# Side-chain requirements at the interface between a nanobody and a putative nucleotide kinase

The starting design is a nanobody (VHH) of 116 residues, modelled against a putative nucleotide kinase from Thermotogae at a site where helix meets strand. All structures and binding effects described here are predicted by computation, and none has been measured.

Target sequence: MKFFITGERNVGKSYLVERIKPVVKYRGFETRFDNDLENLYMNFYEGDSLLIGTRERGRLRIVEEGFLFATKLLGSLDIPNDNLLIMDEIGFLEEDSPEFQQAVVSSLRRAKHCLCVLRKGNFSFIDHLKRSMGIGSIELTEANREDVFGRVVREIEKERANLPSPGGDEGI

Starting design: QLQLVESGGGLVQAGGSMRLSCAASGSITNKIMGWHRQAPGKQRELVAAIKNDVTLYDDSVKGRFTISRDNTKNTVYLQMNSLKVEDTAVYYCARLGVGLTEALYWGQGTQVTVSS

A model of the two together, with the target as the first chain:
């Protein structure tokens, strides 16, 4: 199952992700600024944290070595079939990075289950991603976020309940 | 506290090869390890980084240098081929932290001198 979530800033996209994490196994990353909003990190849930951007005179600049290494880690990320791939958030830094775009697509194709938080706006890569995966996005609003949470959890639980358990594979 | 000890440096002719070793006092499994170098009068710069099978190289060494590791020996290697005079530097093994330009622990360094 693959879920693409979008919505306005402050609609609670991070709230949704934080509610899902306790009820699933997961891999992937989140991007976060430090408390001073000066440094941007890509934090892999398995423990790696890479400095990918730094603010100079009010403008965010890419930290090339950190971003490239994070891209390579994403491209080689092991994503077990019983794990949800979480990517929070896609849609800003990758417009000028074909390598990162390719790592995102590759990870989505390897993952059986994903939850991608997509930045709202006109981003050609996001449009490409939706088309190439055959997946539309769910617009998160304050009015629907509890319903969206319930849908995501039900689909994950439904899919796990319907998975076959052949001898010598993942088992039940 | 991780201690890092480099070996394998020395004098080599341009076009030659050299292998550096970095022995760690503890596990390097799932840790970002790497090599930096500092030429006379220059700032320390990243040469290569490795975590498990994921590697990154500075453009100046791509195709000539290979970083590798042996987790059972807690050792990181830097194979340097087709050496140039510009590769002359002190080479430091590192346990890299947040951002590949920072290290939690540095080795003492080993001199590599490439003569023409």
């Amino acid at each position: 199952m693959k879920f693409f979530i979008t919505g306005e800033r402050n609609v609670g996209k991070s709230y949704l992700v934080e509610r899902i994490k306790p009820v699933v196994k997961y891999r992937g990353f989140e991007t976060r600024f430090d408390n001073d909003l000066e440094n941007l990190y890509m934090n892999f849930y398995e423990g790696d944290s890479l400095l990918i951007g730094t603010r100079e005179r009010g403008r965010l600049r890419i930290v090339e070595e950190g971003f490239l290494f994070a891209t390579k880690l994403l491209g080689s990320l092991d994503i077990p079939n019983d794990n949800l791939l979480i990517m929070d958030e896609i849609g800003f830094l990758e417009e000028d990075s074909p390598e990162f775009q390719q790592a995102v697509v590759s990870s989505l194709r390897r993952a059986k289950h994903c939850l991608c938080v997509l930045r709202k706006g006109n981003f050609s890569f996001i449009d490409h991603l939706k088309r190439s995966m055959g997946i539309g996005s769910i617009e998160l609003t304050e009015a629907n976020r509890e319903d969206v949470f319930g849908r995501v959890v039900r689909e994950i639980e439904k899919e796990r309940a319907n998975l076959p358990s052949p001898g010598g594979d993942e088992g039940i | 506290q991780l201690q890092l000890v480099e070996s394998g440096g020395g004098l080599v002719q341009a076009g030659g090869s050299m292998r550096l070793s970095c022995a760690a006092s503890g596990s390097i499994t799932n840790k970002i390890m790497g090599w930096h170098r500092q030429a006379p009068g220059k700032q320390r710069e990243l040469v290569a980084a490795i975590k498990n099978d994921v590697t990154l190289y500075d453009d100046s060494v791509k195709g000539r240098f290979t970083i590798s590791r042996d987790n059972t020996k807690n050792t990181v290697y830097l194979q340097m081929n087709s050496l140039k005079v510009e590769d002359t530097a002190v080479y430091y093994c590192a346990r890299l932290g947040v951002g590949l330009t920072e290290a939690l622990y540095w080795g003492q360094g080993t001199q590599v001198t490439v003569s023409s």

Residues are numbered sequentially along each chain, not by an antibody convention. The nanobody's CDR2 lies against the helical part of the site, where its Val54 and Leu56 meet target Phe69 and neighbouring residues, while its Lys51 forms a salt bridge with target Asp48 on the strand side. Ile32 of CDR1 also reaches target Phe69. In CDR3, Val98 rests on target Tyr41, and Leu100 spans target Leu50 and Phe69. Each candidate is compared with the working design, the best sequence up to that point.

## Gly99Pro

Proline replaces Gly99 of CDR3, which only grazes target Ser49 and Leu51. Predicted binding is greatly reduced, and the mutation is not kept. The candidate has no reliable bound arrangement. Proline restricts the backbone and removes its amide hydrogen, and either change may be unsuitable at this point in the loop.

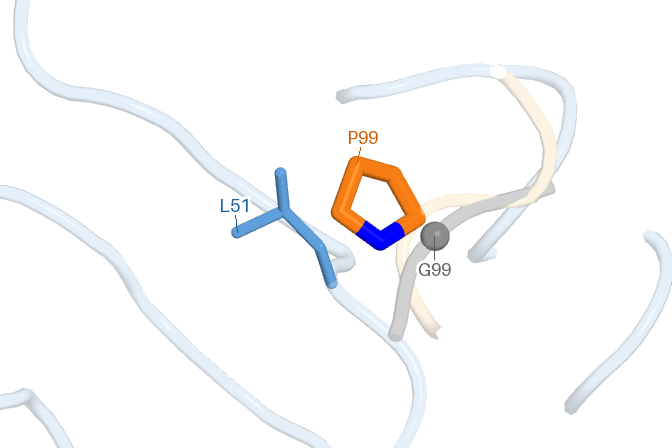
Gly99Pro is overlaid on the earlier design's pose near target Leu51, with the old residue in gray, the new one in orange and the target in blue. Only one of the repeated predictions is pictured each time, with dashes for its possible hydrogen bonds; the text follows the consensus of the predictions, so the two can differ.

## Leu56Asp

Leu56 of CDR2, which lies against target Glu65, Leu68 and Phe69, becomes aspartate. This candidate is expected to be a much weaker binder, so leucine stays. No dependable complex emerges, plausibly because aspartate gives up nonpolar surface and brings a negative charge close to target Glu65.

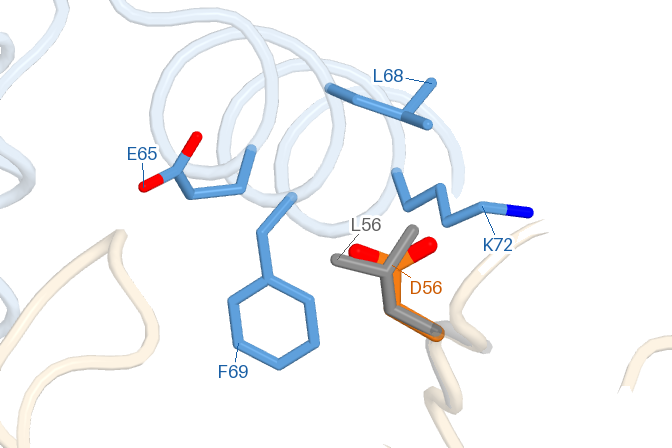
Leu56Asp is superimposed on the earlier pose beside target Glu65, Leu68, Phe69 and Lys72.

## Val54Ser

The binder's Val54 contacts target Phe69, Lys72 and Leu73, and here it is changed to serine. Predicted binding falls sharply, and valine is retained. The nanobody's placement becomes uncertain. A small hydroxyl side chain is probably a poor partner for the ring and aliphatic carbons that valine covers.

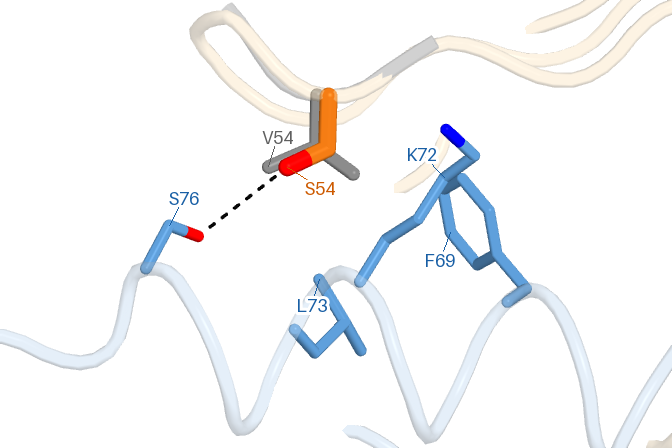
Val54Ser is shown with target Phe69, Lys72, Leu73 and Ser76.

## Leu56Ile

This mutation exchanges binder Leu56 for its isomer at the contact with target Glu65, Leu68 and Phe69. The result is a large reduction in predicted binding, and the working design stands. There is no trustworthy pose to inspect, but the two residues share size and hydrophobicity, which points to shape. Isoleucine branches closer to the backbone and may not fit the same space.

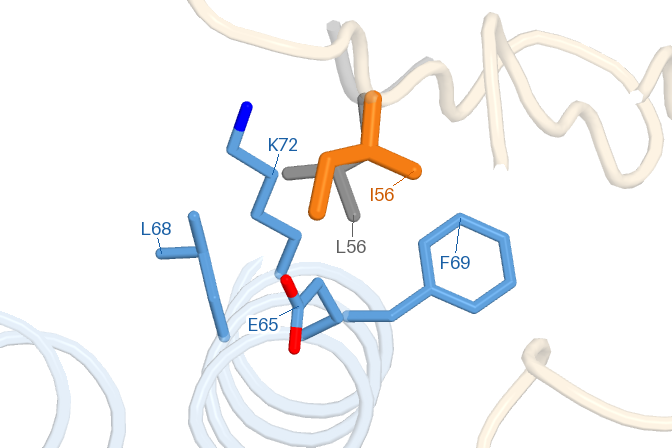
Leu56Ile appears next to target Glu65, Leu68, Phe69 and Lys72.

## Leu56Arg

Arginine takes the place of binder Leu56, facing the target's acidic Glu65 and nonpolar Leu68 and Phe69. A far weaker binder is predicted, and the candidate is set aside. Its binding mode is unresolved. Any attraction to the glutamate is presumably outweighed by the cost of fitting a long, charged side chain where leucine sits.

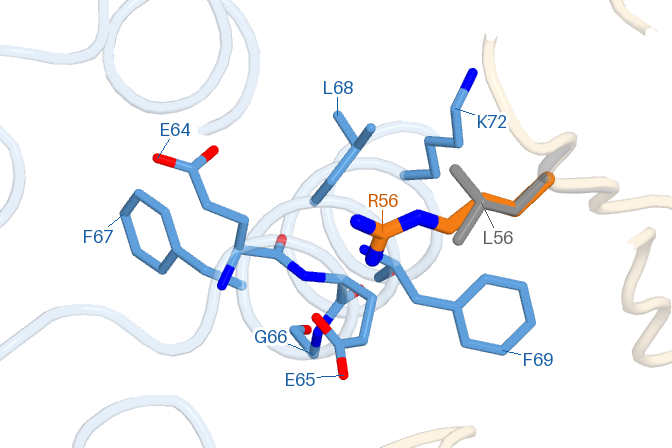
Leu56Arg is laid onto the earlier pose among target residues including Glu65, Leu68, Phe69 and Lys72.

## Leu56Phe

Binder Leu56 is mutated to phenylalanine, presenting an aromatic ring to target Glu65, Leu68 and Phe69. Predicted binding is severely reduced, and leucine again remains. The candidate cannot be positioned with confidence. Taken with the other substitutions here, this suggests a closely fitted space in which hydrophobicity alone is insufficient.

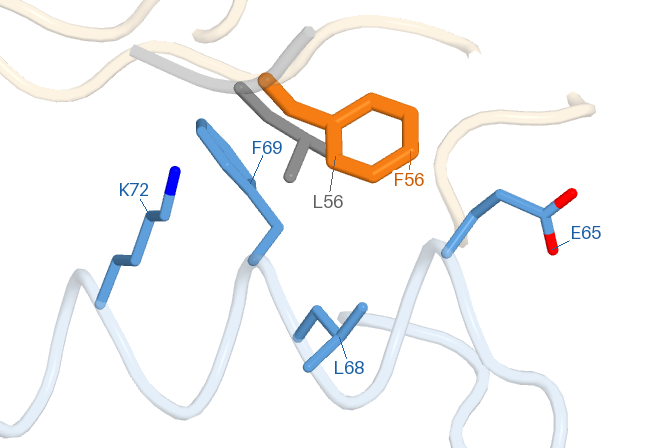
Leu56Phe is drawn with target Glu65, Leu68, Phe69 and Lys72.

## Val98Pro

Proline replaces Val98 of CDR3, which rests on target Tyr41. Predicted binding is improved, and this candidate becomes the working design. Pro98 keeps the tyrosine contact, adds target Leu50 and Leu51, and forms a hydrogen bond from its backbone to that of Leu51. Binder Ile32 also gains contact with target Leu50. The proline ring may hold the loop in a conformation suited to pairing with the target strand.

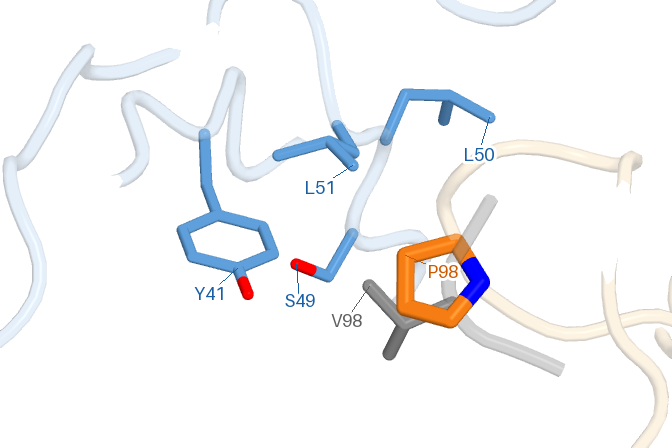
Val98Pro is shown with target Tyr41, Ser49, Leu50 and Leu51.

## Leu100Asn

In the working design, Leu100 of CDR3 lies against target Glu65 and Phe69. Changing it to asparagine is expected to give a much weaker binder, and the mutation is dropped. No well-defined complex is obtained. Although close to leucine in size, asparagine has a polar amide that is probably costly to shield from water beside the target's phenyl ring.

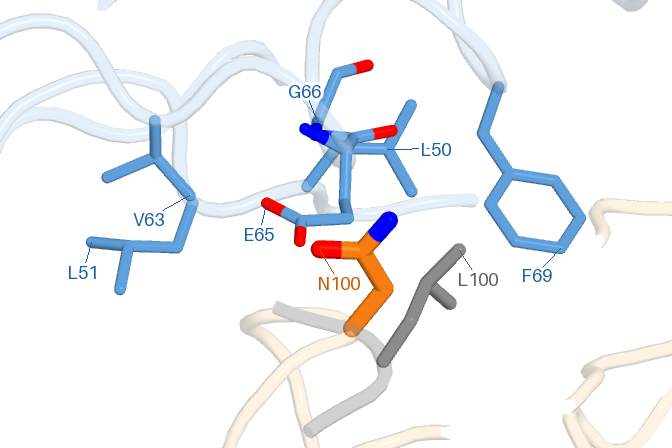
Leu100Asn appears among target Leu50, Leu51, Val63, Glu65, Gly66 and Phe69.

## Gly99Ser

Binder Gly99, now in marginal contact with target Leu51, Val63, Glu65 and Gly66, becomes serine. The candidate is expected to be a stronger binder, and Ser99 is carried forward with Pro98. Serine settles against target Leu51, and binder Leu100 regains its contact with target Leu50. A side chain here seems to fill space that glycine leaves empty, without the backbone constraints of proline.

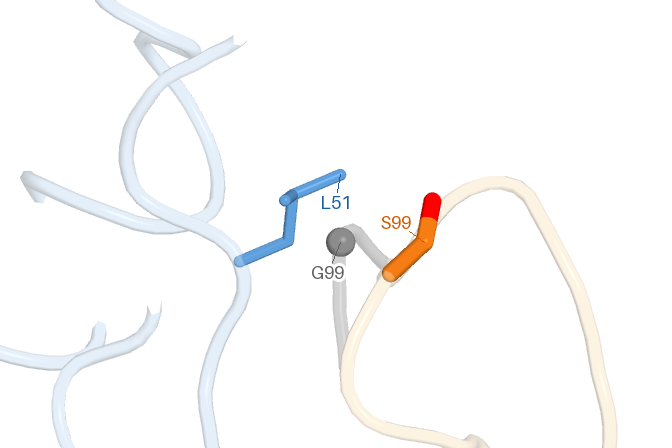
Gly99Ser is shown beside target Leu51.

## Thr55Arg

Thr55 of CDR2 lightly brushes target Phe69 and Lys72 and is mutated to arginine. Predicted binding is essentially unchanged, so the working design keeps threonine. Arginine makes the same glancing contacts. Tolerance of so different a residue suggests that this side chain points largely away from the interface, unlike those on either side of it.

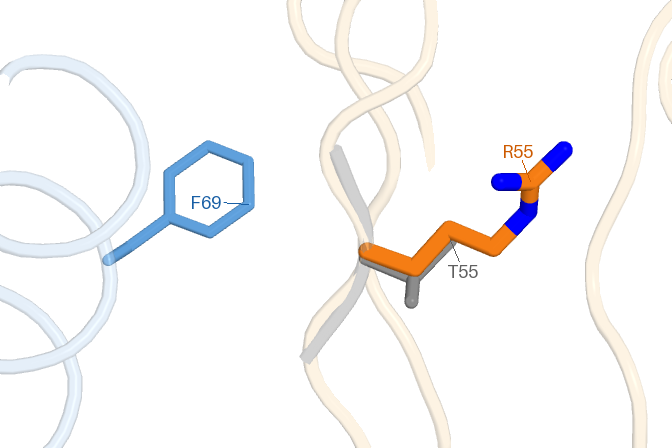
Thr55Arg is drawn near target Phe69.

## Ile32Glu

Glutamate replaces Ile32 of CDR1, which at this stage touches target Asp48, Leu50 and Phe69. Predicted binding drops steeply, and isoleucine is kept. The modelled placement is unreliable. The likely difficulty is a carboxylate set against nonpolar residues, with possible repulsion from target Asp48.

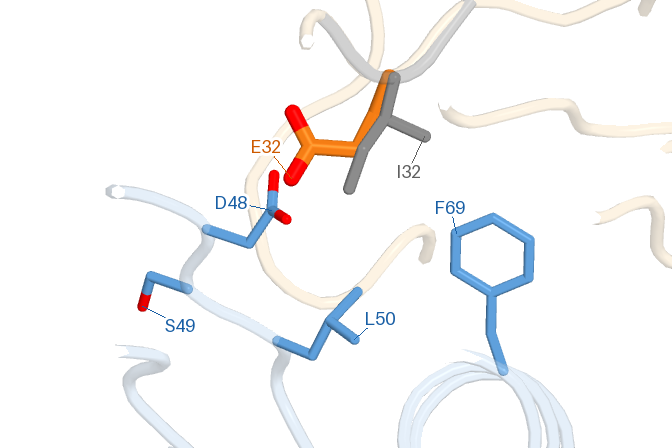
Ile32Glu is overlaid on the earlier pose with target Asp48, Ser49, Leu50 and Phe69.

## Ser99Ile

Binder Ser99, which contacts target Leu51, is changed to isoleucine. The mutation improves predicted binding and enters the working design. Ile99 lies on the same leucine, and binder Thr101 now meets target Glu65. The serine hydroxyl thus appears dispensable, and a larger aliphatic group probably covers target Leu51 more fully.

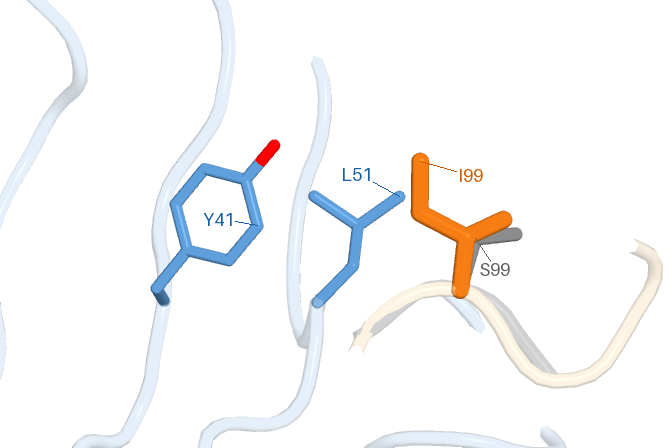
Ser99Ile is shown with target Tyr41 and Leu51.

## Ala49Asp

Ala49 of CDR2, in only faint contact with target Phe69, becomes aspartate. A much weaker binder is expected, and alanine stays. The prediction settles on no convincing complex. Alanine's slight contact does not by itself explain the loss, though there may be too little room or water here for a charged group.

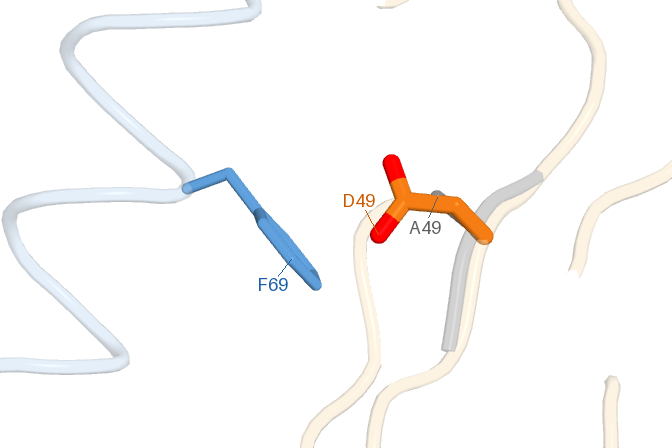
Ala49Asp is superimposed on the earlier pose near target Phe69.

## Val54Gln

Glutamine is substituted for binder Val54, which sits on target Phe69, Lys72 and Leu73. Predicted binding is greatly reduced, leaving the working design as it is. Gln54 touches target Lys72, Leu73 and Ser76 but no longer Phe69, and binder Leu56 loses its contact with target Leu68. As with serine, a polar residue seems unable to replace valine's nonpolar packing, and here the disturbance extends to a neighbour.

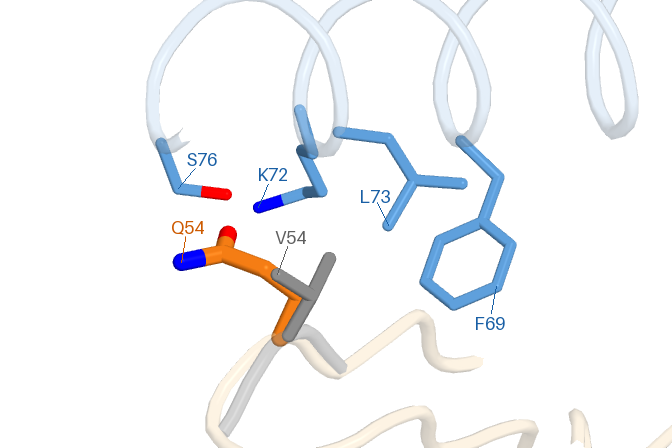
Val54Gln appears with target Phe69, Lys72, Leu73 and Ser76.

## Val54Ile

Isoleucine adds one carbon to binder Val54 at its contact with target Phe69, Lys72 and Leu73. Predicted binding stays about the same, and valine is retained. Ile54 preserves these contacts and also reaches target Ser76. A branched aliphatic side chain that stays on target Phe69 appears to be what matters, with the extra reach adding little.

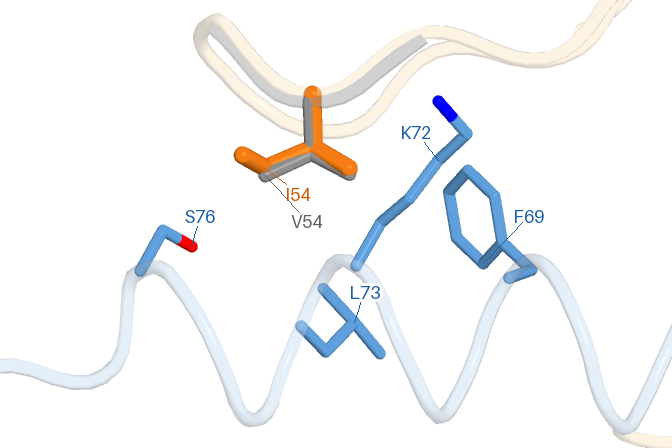
Val54Ile is drawn beside target Phe69, Lys72, Leu73 and Ser76.

## Ile32Leu

Binder Ile32, now lying against target Leu50 and Phe69, is exchanged for leucine. The candidate is expected to be a weaker binder and is not adopted. Leu32 keeps target Phe69 but loses Leu50. The penalty is milder than with glutamate, which suggests that nonpolar character preserves part of the interaction and that isoleucine's branching completes it.

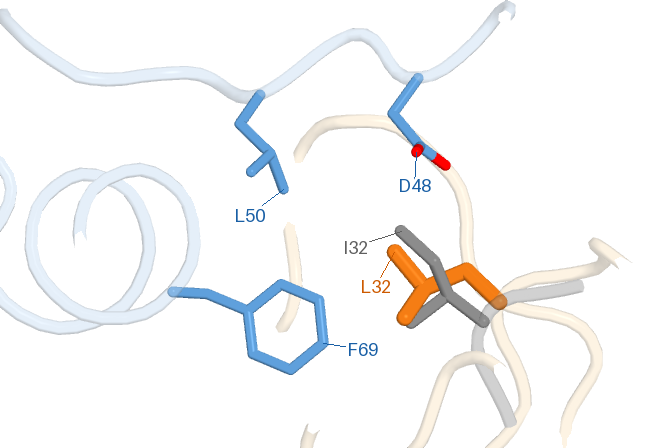
Ile32Leu is shown with target Asp48, Leu50 and Phe69.

## Leu100Gln

Glutamine replaces binder Leu100, which contacts target Leu50, Glu65 and Phe69. A large loss of predicted binding follows, and leucine is kept. The bound orientation is left in doubt. Since glutamine and the shorter asparagine fare alike, polarity is a likelier cause than length.

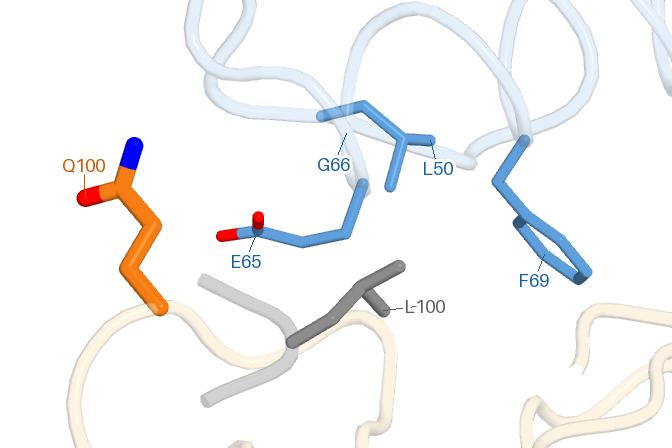
Leu100Gln is laid onto the earlier pose with target Leu50, Glu65, Gly66 and Phe69.

## The design with Val98Pro and Gly99Ile

The best design of the series differs from the start by Val98Pro and Gly99Ile, the latter reached by way of serine. It is expected to be a much stronger binder than the starting design, and its interface is modelled with confidence.

Final design: QLQLVESGGGLVQAGGSMRLSCAASGSITNKIMGWHRQAPGKQRELVAAIKNDVTLYDDSVKGRFTISRDNTKNTVYLQMNSLKVEDTAVYYCARLGPILTEALYWGQGTQVTVSS

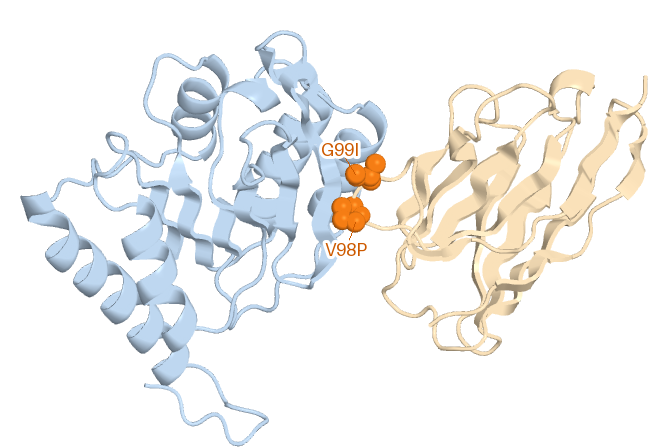
The whole final complex is shown with the target in pale blue, the binder in pale orange and the side chains of binder Pro98 and Ile99 as orange spheres.

The predictions favor a binder that surrounds target Phe69 with closely fitted aliphatic side chains. On the nanobody, these are isoleucine at 32, valine or isoleucine at 54, and leucine at 56 and 100, with Ile32 and Leu100 also reaching target Leu50. Along the target strand, the preferred CDR3 has proline at 98, whose backbone hydrogen-bonds to target Leu51, and isoleucine at 99 to cover that leucine. Binder Lys51 keeps its salt bridge with target Asp48, and binder Leu46 and Thr101 contact target Glu65, although no mutation tests their contributions. Binder position 55 accepts arginine without predicted benefit.

The predictions disfavor polar or charged replacements at binder positions 32, 54, 56 and 100, aspartate at 49 and proline at 99. Shape also needs to be preserved, since even exchanging leucine and isoleucine reduces predicted binding at 32 and greatly reduces it at 56, where phenylalanine should likewise be avoided.